A tyrosine on a helix of the target, the regulatory protein RecX from Cytophagia, sits amid a cluster of hydrophobic side chains from the starting design, a 70-residue minibinder. Every structure and outcome described here is computed, and none is measured.

Target sequence: MTEYLKDALRKAASFCAYQERTQQEVRKRLDAWDIYGDDAEEIIAELITQGYLSEERFATSFAGGKFRVKGWGKRKIAQHLKQRGITGRNLETALADIKPDDYRARLAELLDKKRRTLHDDNPLVVKQKLARYALSKGFEMGLIWEVLGGED

Starting binder: QISEAELERARARVAELFERATGVPATVVAGSFETRDGRPAPSFKIYLDGDDDDAFDAAFERFWRAVERQ

The two are predicted to dock like this:
């Protein structure tokens, strides 16, 4: 690898260190540096070999972060991972890494917090607003109703 | 090997640089991993309030340009 490409590799490694990346993102960044074709693929392969770049780790980190920090449900997480080219086993593994008990507990927590902001007197209206809120966060309708009904 | 104190200083500096470069605060989580060469490397996860991925990408580009100047 030439000195020019070694310098680009070092910059690309730093780019991956500041945020988990997909191969598509790294390829786009290298293209912006006028590095493409075989040279770009050589750098990407080296980043993967060194451990700076992993689509499996990207998917798991993305899913875990969106779930824990942003309160996203699996439907929304899956939608955004697919938009980034993450499908198949990496997608399935990332979603499965969110344990069912944690998933249900997080949904219940989000619903409790949302309920405290609602001022409606009609319990049906409150329940409908809570369901709509949880849907917007990407939770599955079946689980939402189970959690809302189980609170009784 | 990166100590917990060094990671916290790095986290704080990344958060400060991000806010200075972009005008928006971010939640930054710092960790480390070991490259296959055996050298420790820091890693970060950066989150903004809200769910707008386009806003995040735009802010990150401003932040990254600030990083490149250093």
């Amino acid at each position: 690898m030439t000195e020019y490409l070694k310098d680009a590799l070092r910059k690309a490694a730093s780019f991956c260190a500041y945020q988990e990346r997909t191969q598509q993102e790294v390829r786009k960044r290298l293209d912006a540096w006028d590095i493409y074709g075989d040279d770009a693929e050589e750098i990407i392969a080296e980043l993967i070999t060194q451990g700076y770049l992993s689509e499996e780790r990207f998917a798991t980190s993305f899913a875990g972060g969106k779930f824990r920090v942003k309160g996203w449900g699996k439907r929304k997480i899956a939608q955004h991972l697919k938009q980034r080219g993450i499908t198949g086993r990496n997608l399935e593994t990332a979603l499965a890494d969110i344990k069912p008990d944690d998933y249900r507990a997080r949904l219940a927590e989000l619903l409790d917090k949302k309920r405290r902001t609602l001022h409606d007197d009609n319990p049906l209206v409150v329940k409908q607003k809570l369901a709509r809120y949880a849907l917007s966060k990407g939770f599955e309708m079946g689980l939402i109703w189970e959690v809302l009904g189980g609170e009784d | 090997q990166i100590s917990e104190a060094e990671l916290e200083r790095a986290r704080a500096r990344v958060a400060e640089l991000f806010e200075r470069a972009t005008g928006v605060p971010a939640t930054v989580v710092a960790g480390s991993f070991e490259t296959r060469d055996g050298r420790p490397a820091p890693s970060f996860k950066i989150y903004l309030d809200g769910d707008d991925d386009d806003a995040f990408d735009a802010a990150f580009e401003r932040f990254w340009r600030a990083v490149e100047r250093q």

That tyrosine is target Y18. The binder's second helix lies against it, while the second strand and the following loop run from target A17 toward K70 and W72. Each round makes two swaps in the reference, the best binder so far.

## Round 1

F44->N with L48->E is expected to hurt. In the reference, binder F44 rests on target Y18, and the backbone of binder L48 hydrogen-bonds to target K70. The variant cannot be placed reliably, perhaps because a small amide replaces a ring beside the tyrosine.

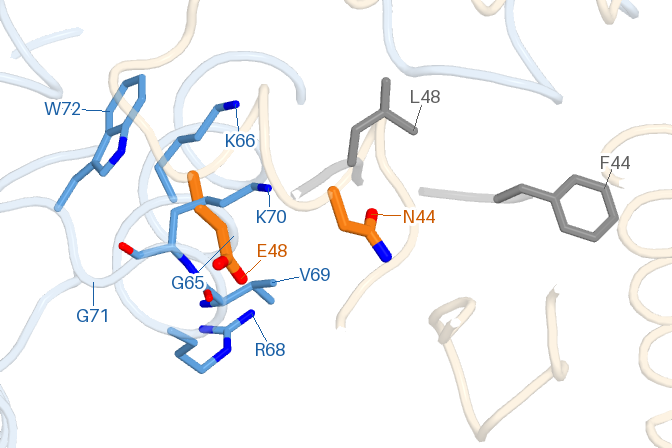
F44->N and L48->E, laid onto the earlier pose near target V69, K70 and W72, with old side chains gray, new ones orange and target residues blue. Only one of the repeated predictions is pictured each time, with dashes for its possible hydrogen bonds; some don't hold up in repeat predictions, and the text doesn't count them.

## Round 2

L48->V with F63->V is far inferior by the score. Binder L48 reaches target K70 through its backbone, and binder F63 leans on target Y18. Valine could distort the loop or leave the tyrosine less covered, but the variant's position is too uncertain to tell.

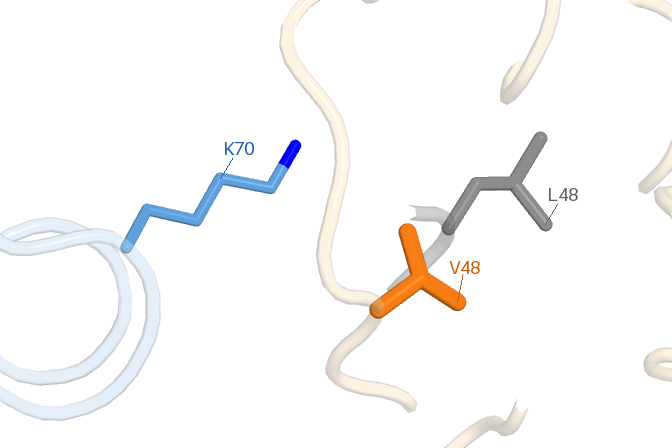
L48->V beside target K70.

## Round 3

I46->M and W64->V are expected to hurt. The backbone of binder I46 bonds to target Q19, while binder W64 covers target S14, F15 and Y18. No dependable complex emerges, and valine may be too small for that patch.

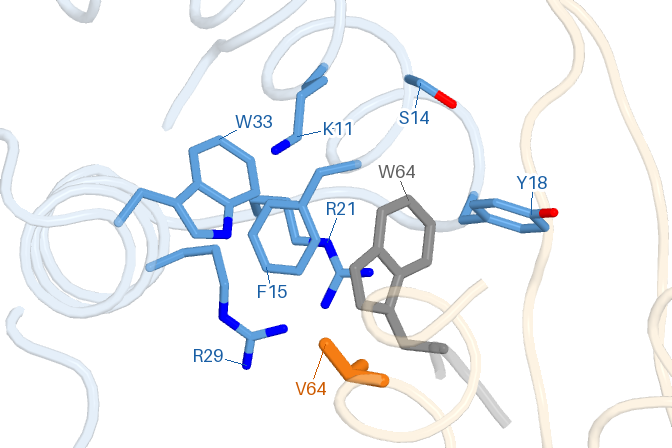
W64->V near target S14, F15 and Y18.

## Round 4

I46->S with Y47->L is inferior by the score. These strand positions supply the backbone bond to target Q19 and a ring lying on target G65 and V69. Docking becomes uncertain, possibly because serine supports the strand less well or leucine fits the shallow glycine surface poorly.

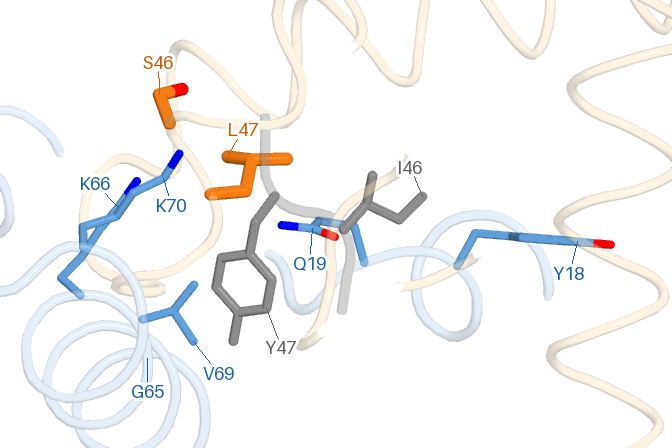
I46->S and Y47->L, laid onto the earlier pose near target Q19, G65 and V69.

## Round 5

F33->V and V67->M leave the score about level, so the reference stays. Binder F33 sits against target G51 and Y52, whereas valine only grazes target G51 and R57. Binder M67 still meets target Y18. A new salt bridge from binder D53 to target K66 may offset the lost packing.

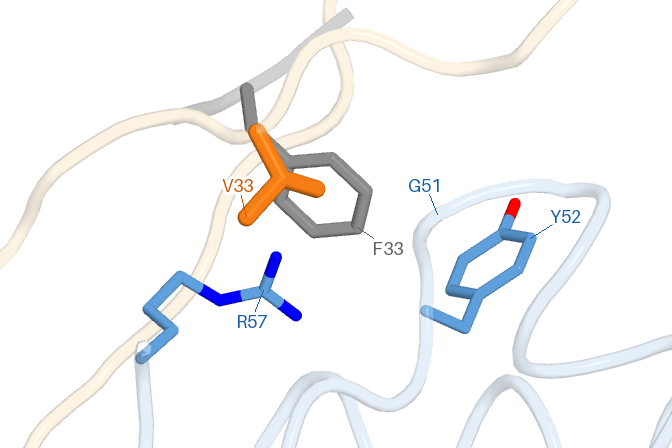
F33->V beside target G51, Y52 and R57.

## Round 6

V14->T with W64->F is expected to help, and both enter the reference. Binder T14 keeps valine's contact with target Y18, while binder F64 gives up that tyrosine but holds target S14 and F15. Elsewhere, binder D53 pairs with target K66, and binder K45 eases off target S61. The smaller ring may fit more comfortably, though neither swap is tested alone.

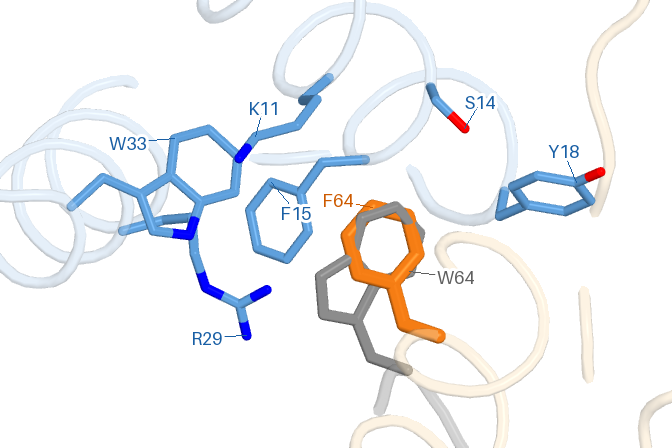
W64->F among target S14, F15, Y18 and W33.

## Round 7

D51->A with F64->E is expected to hurt badly, and the binder has no reliable placement. Alanine removes the carboxylate that bonds to target W72 and pairs with target K76. Glutamate puts a charge where a ring meets target S14 and F15. Either could be costly.

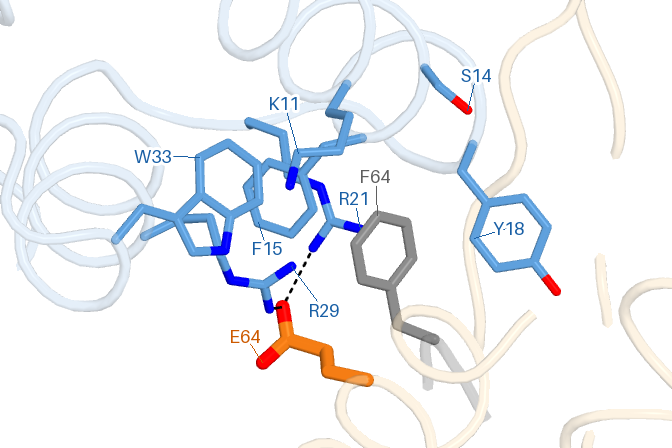
F64->E near target S14, F15 and W33.

## Round 8

T35->R with F44->W is inferior by the score. Binder T35 rests on target Y52, but arginine only brushes target Q50 and Y52. Binder W44 preserves the backbone bond to target A17 and the packing on target Y18. Looser contact at position 35 or extra bulk at 44 could be responsible.

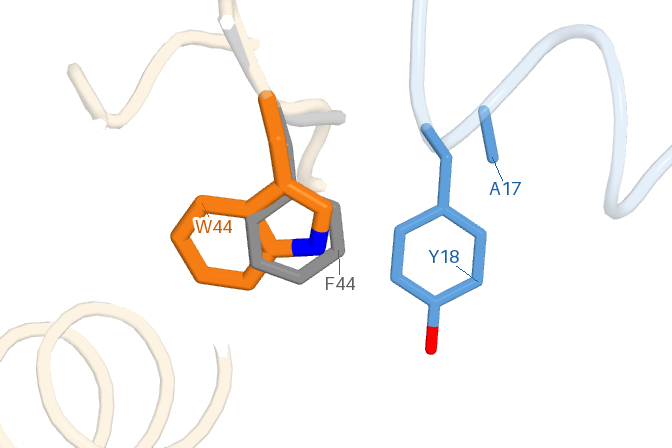
F44->W beside target A17 and Y18.

## Round 9

K45->L and F60->H give a design far inferior by the score. Binder K45 hardly engages target Q19 and S61, whereas binder F60 nestles among target F15, Y18 and R21. The variant cannot be positioned with confidence, and a smaller, more polar ring plausibly suits that site less well.

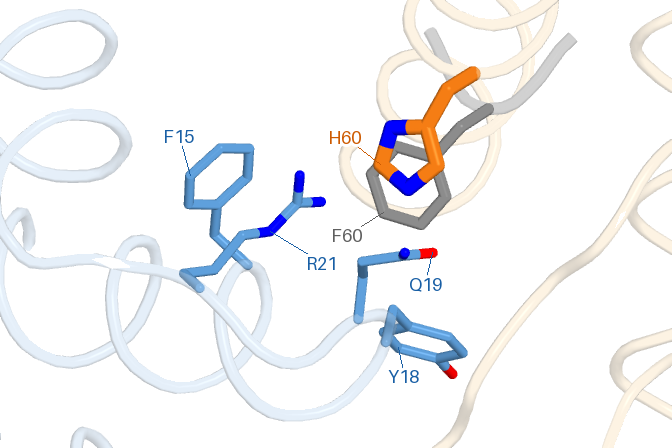
F60->H among target F15, Y18, Q19 and R21.

## Round 10

R36->Y with Y47->A is roughly neutral by the score and is not kept. Binder Y36 still touches target T49 but lacks arginine's bond to its backbone. Alanine leaves target G65 and V69, and the adjoining binder loop loses polar links to target K70, W72 and K76. The contacts do not explain why this costs so little.

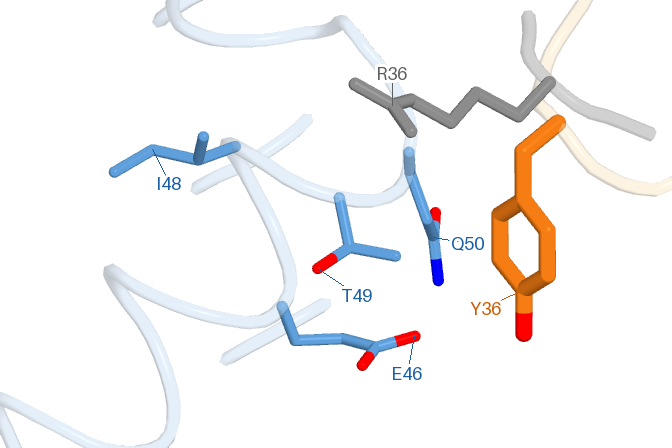
R36->Y near target T49 and Q50.

## Round 11

F33->I with K45->N is far superior by the score and becomes the reference. Binder I33 retains target Y52 and trades target G51 for R57. Where lysine made little contact, binder N45 lies against target E20 and hydrogen-bonds to its backbone and to target S61. The short amide seems well suited to bridging them, although the credit belongs to the pair of swaps.

Further along, binder T27 meets target V69, and target K70 gains packing from binder Y47 and a salt bridge from binder D51. Binder D53 lets go of target K66.

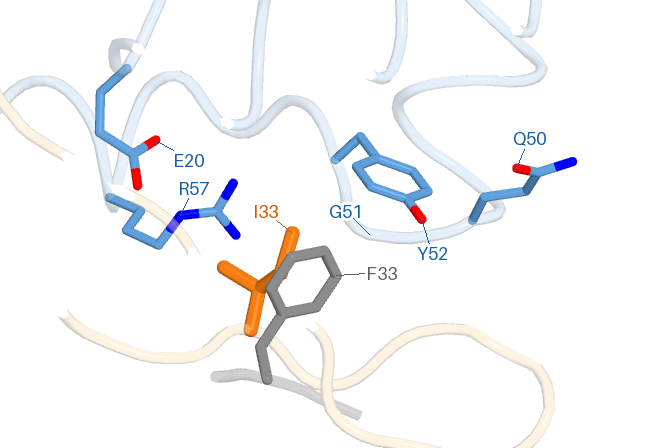
F33->I beside target G51, Y52 and R57.

## Round 12

F44->Y and L48->K are expected to hurt. Binder Y44 keeps target A17 and Y18 and adds a backbone bond to target Q19. Binder K48 keeps the backbone bond to target K70, but binder D51 loses its bond to target W72. An added positive charge near the target's lysines may unsettle the loop.

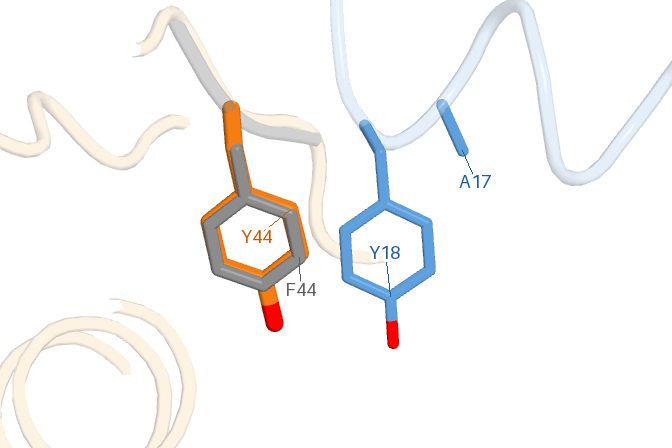
F44->Y beside target A17 and Y18.

## Round 13

F60->L with E68->D is far inferior by the score. Binder F60 contacts target F15, Y18, Q19 and R21, and binder E68 pairs with target K11. No trustworthy pose remains, suggesting that keeping hydrophobicity and charge is not enough when ring shape and reach are lost.

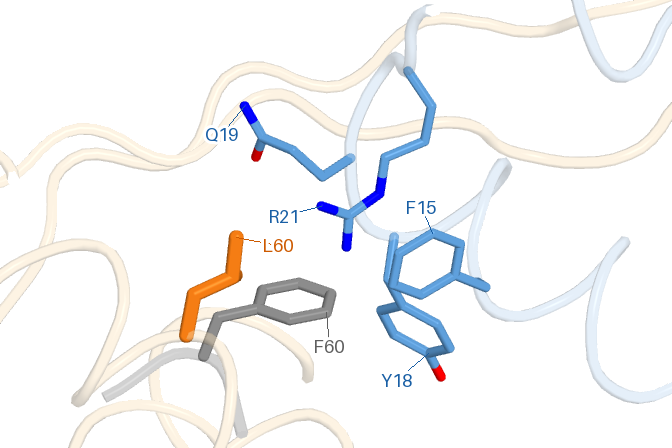
F60->L among target F15, Y18, Q19 and R21.

## Round 14

F44->L and F63->M are expected to hurt greatly. Both new side chains still touch target Y18, but the backbone bond to target A17 disappears. Binder Y47 also leaves target K70, while binder S43 gains a bond to target E20. Aromatic rings around the tyrosine may seat the strand better than aliphatic chains do.

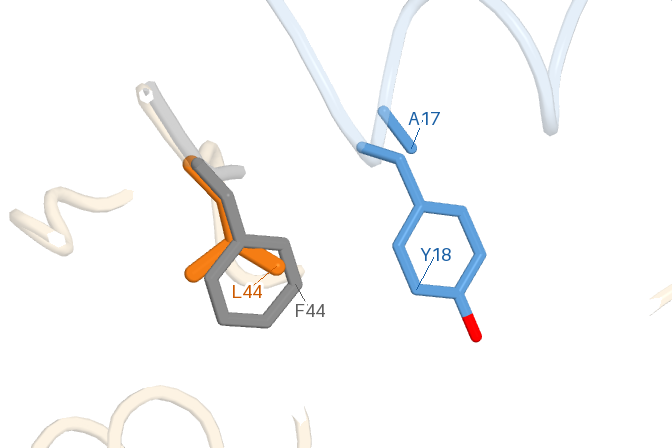
F44->L beside target A17 and Y18.

## Round 15

I46->F with F64->L is far inferior by the score. Binder F46 keeps the backbone bond to target Q19 and adds contact with target Y18, while binder L64 exchanges target S14 for Y18. Binder F56 loses target Q19, binder F60 loses target F15, and binder D51 no longer bonds to target W72. Crowding at the tyrosine may displace the second helix.

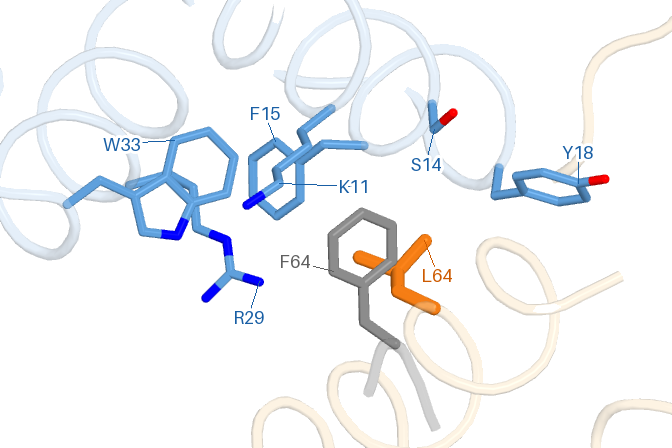
F64->L near target S14, F15 and Y18.

## Round 16

Y47->M with D49->N is expected to hurt. Methionine holds target G65 and V69 but not K70, which now bonds to the backbone of binder N49. The strand gains hydrogen bonds to target E20 and S61, while binder D51 loses its bond to target W72. The added bonds apparently do not repay the losses.

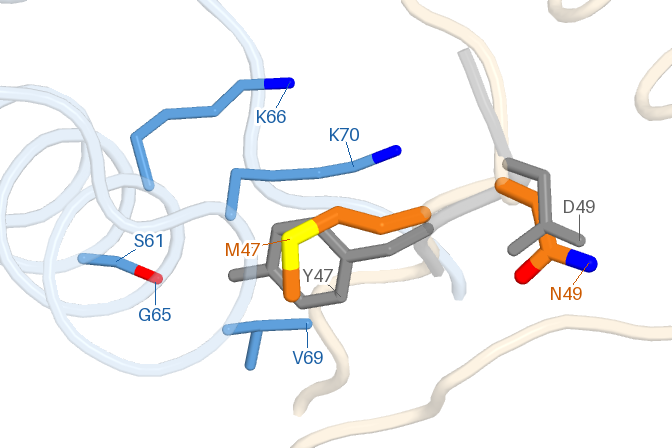
Y47->M and D49->N near target G65, V69 and K70.

## Round 17

S43->Q with F64->W is inferior by the score. Serine only skims target A17 and E20, whereas glutamine packs against both and bonds to target E20, R57 and the backbone of C16. Tryptophan regains target Y18. These richer contacts do not account for the decline, though it agrees with round 6 in favoring the design with binder F64.

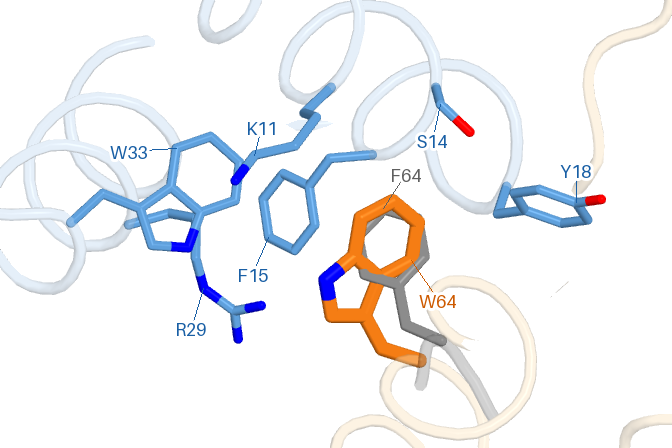
F64->W among target S14, F15, Y18 and W33.

## Round 18

D57->E and E61->D are expected to help, and both join the reference. Binder D57 has no stable partner, but the longer glutamate forms a salt bridge with target R21, despite approaching the like charge of target E25. Binder D61 preserves the bridge to target R29, and binder F60 no longer touches target R21. The additional ion pair is a plausible source of the gain.

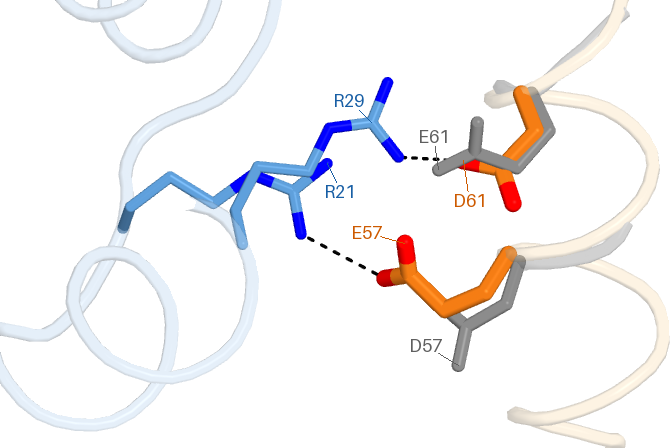
D57->E and E61->D beside target R21 and R29.

## Round 19

E34->D with I46->Q is far inferior by the score, with no credible docked arrangement. Binder E34 is only marginally in touch with target Q50 and G51, and binder I46 bonds to target Q19 through its backbone. Glutamine could make that bond too, so isoleucine may matter for holding the strand in shape.

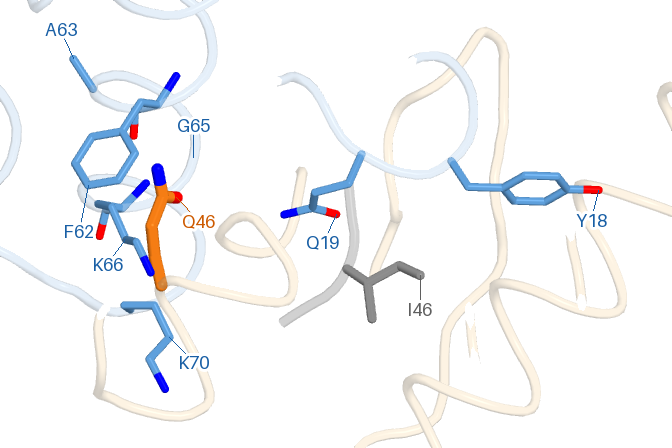
I46->Q, laid onto the earlier pose near target Y18, Q19 and F62.

## What the target wants

The best design is the reference from round 18, which carries V14->T, F33->I, K45->N, D57->E, E61->D and W64->F. It is far superior to the start by the score, and its interface is predicted with confidence.

Final binder: QISEAELERARARTAELFERATGVPATVVAGSIETRDGRPAPSFNIYLDGDDDDAFEAAFDRFFRAVERQ

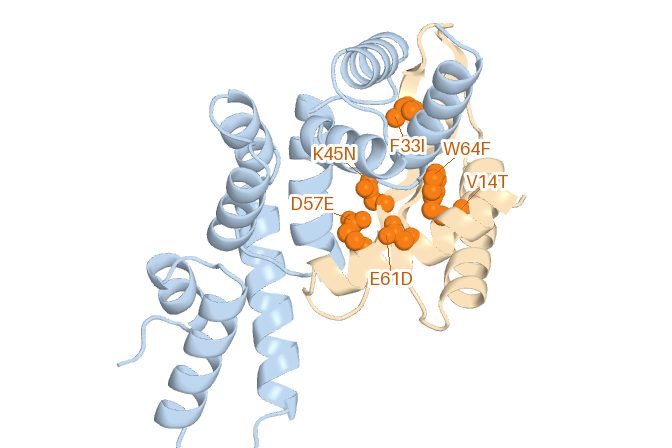
The final complex, with the target pale blue, the binder pale orange and side chains that differ from the start as orange spheres.

Because the swaps come in pairs, preferences at single positions are inferences. The predictions favor phenylalanine at binder positions 44, 60, 63 and 64, together covering target Y18, F15 and W33. They also favor a strand whose backbone bonds to target A17 and Q19, with isoleucine at binder position 46 and an asparagine at 45 linking target E20 and S61. Binder I33 and T35 provide compact, branched packing on target Y52.

Around this core, the predictions favor acids of suitable length: binder D51 for target K70, W72 and K76, and binder D53, E57, D61 and E68 for target R84, R21, R29 and K11, respectively. They disfavor designs that replace the core phenylalanines with aliphatic, polar or bulkier residues, or that alter binder I46 or L48. Extra hydrogen bonds alone are no guarantee of better predicted binding.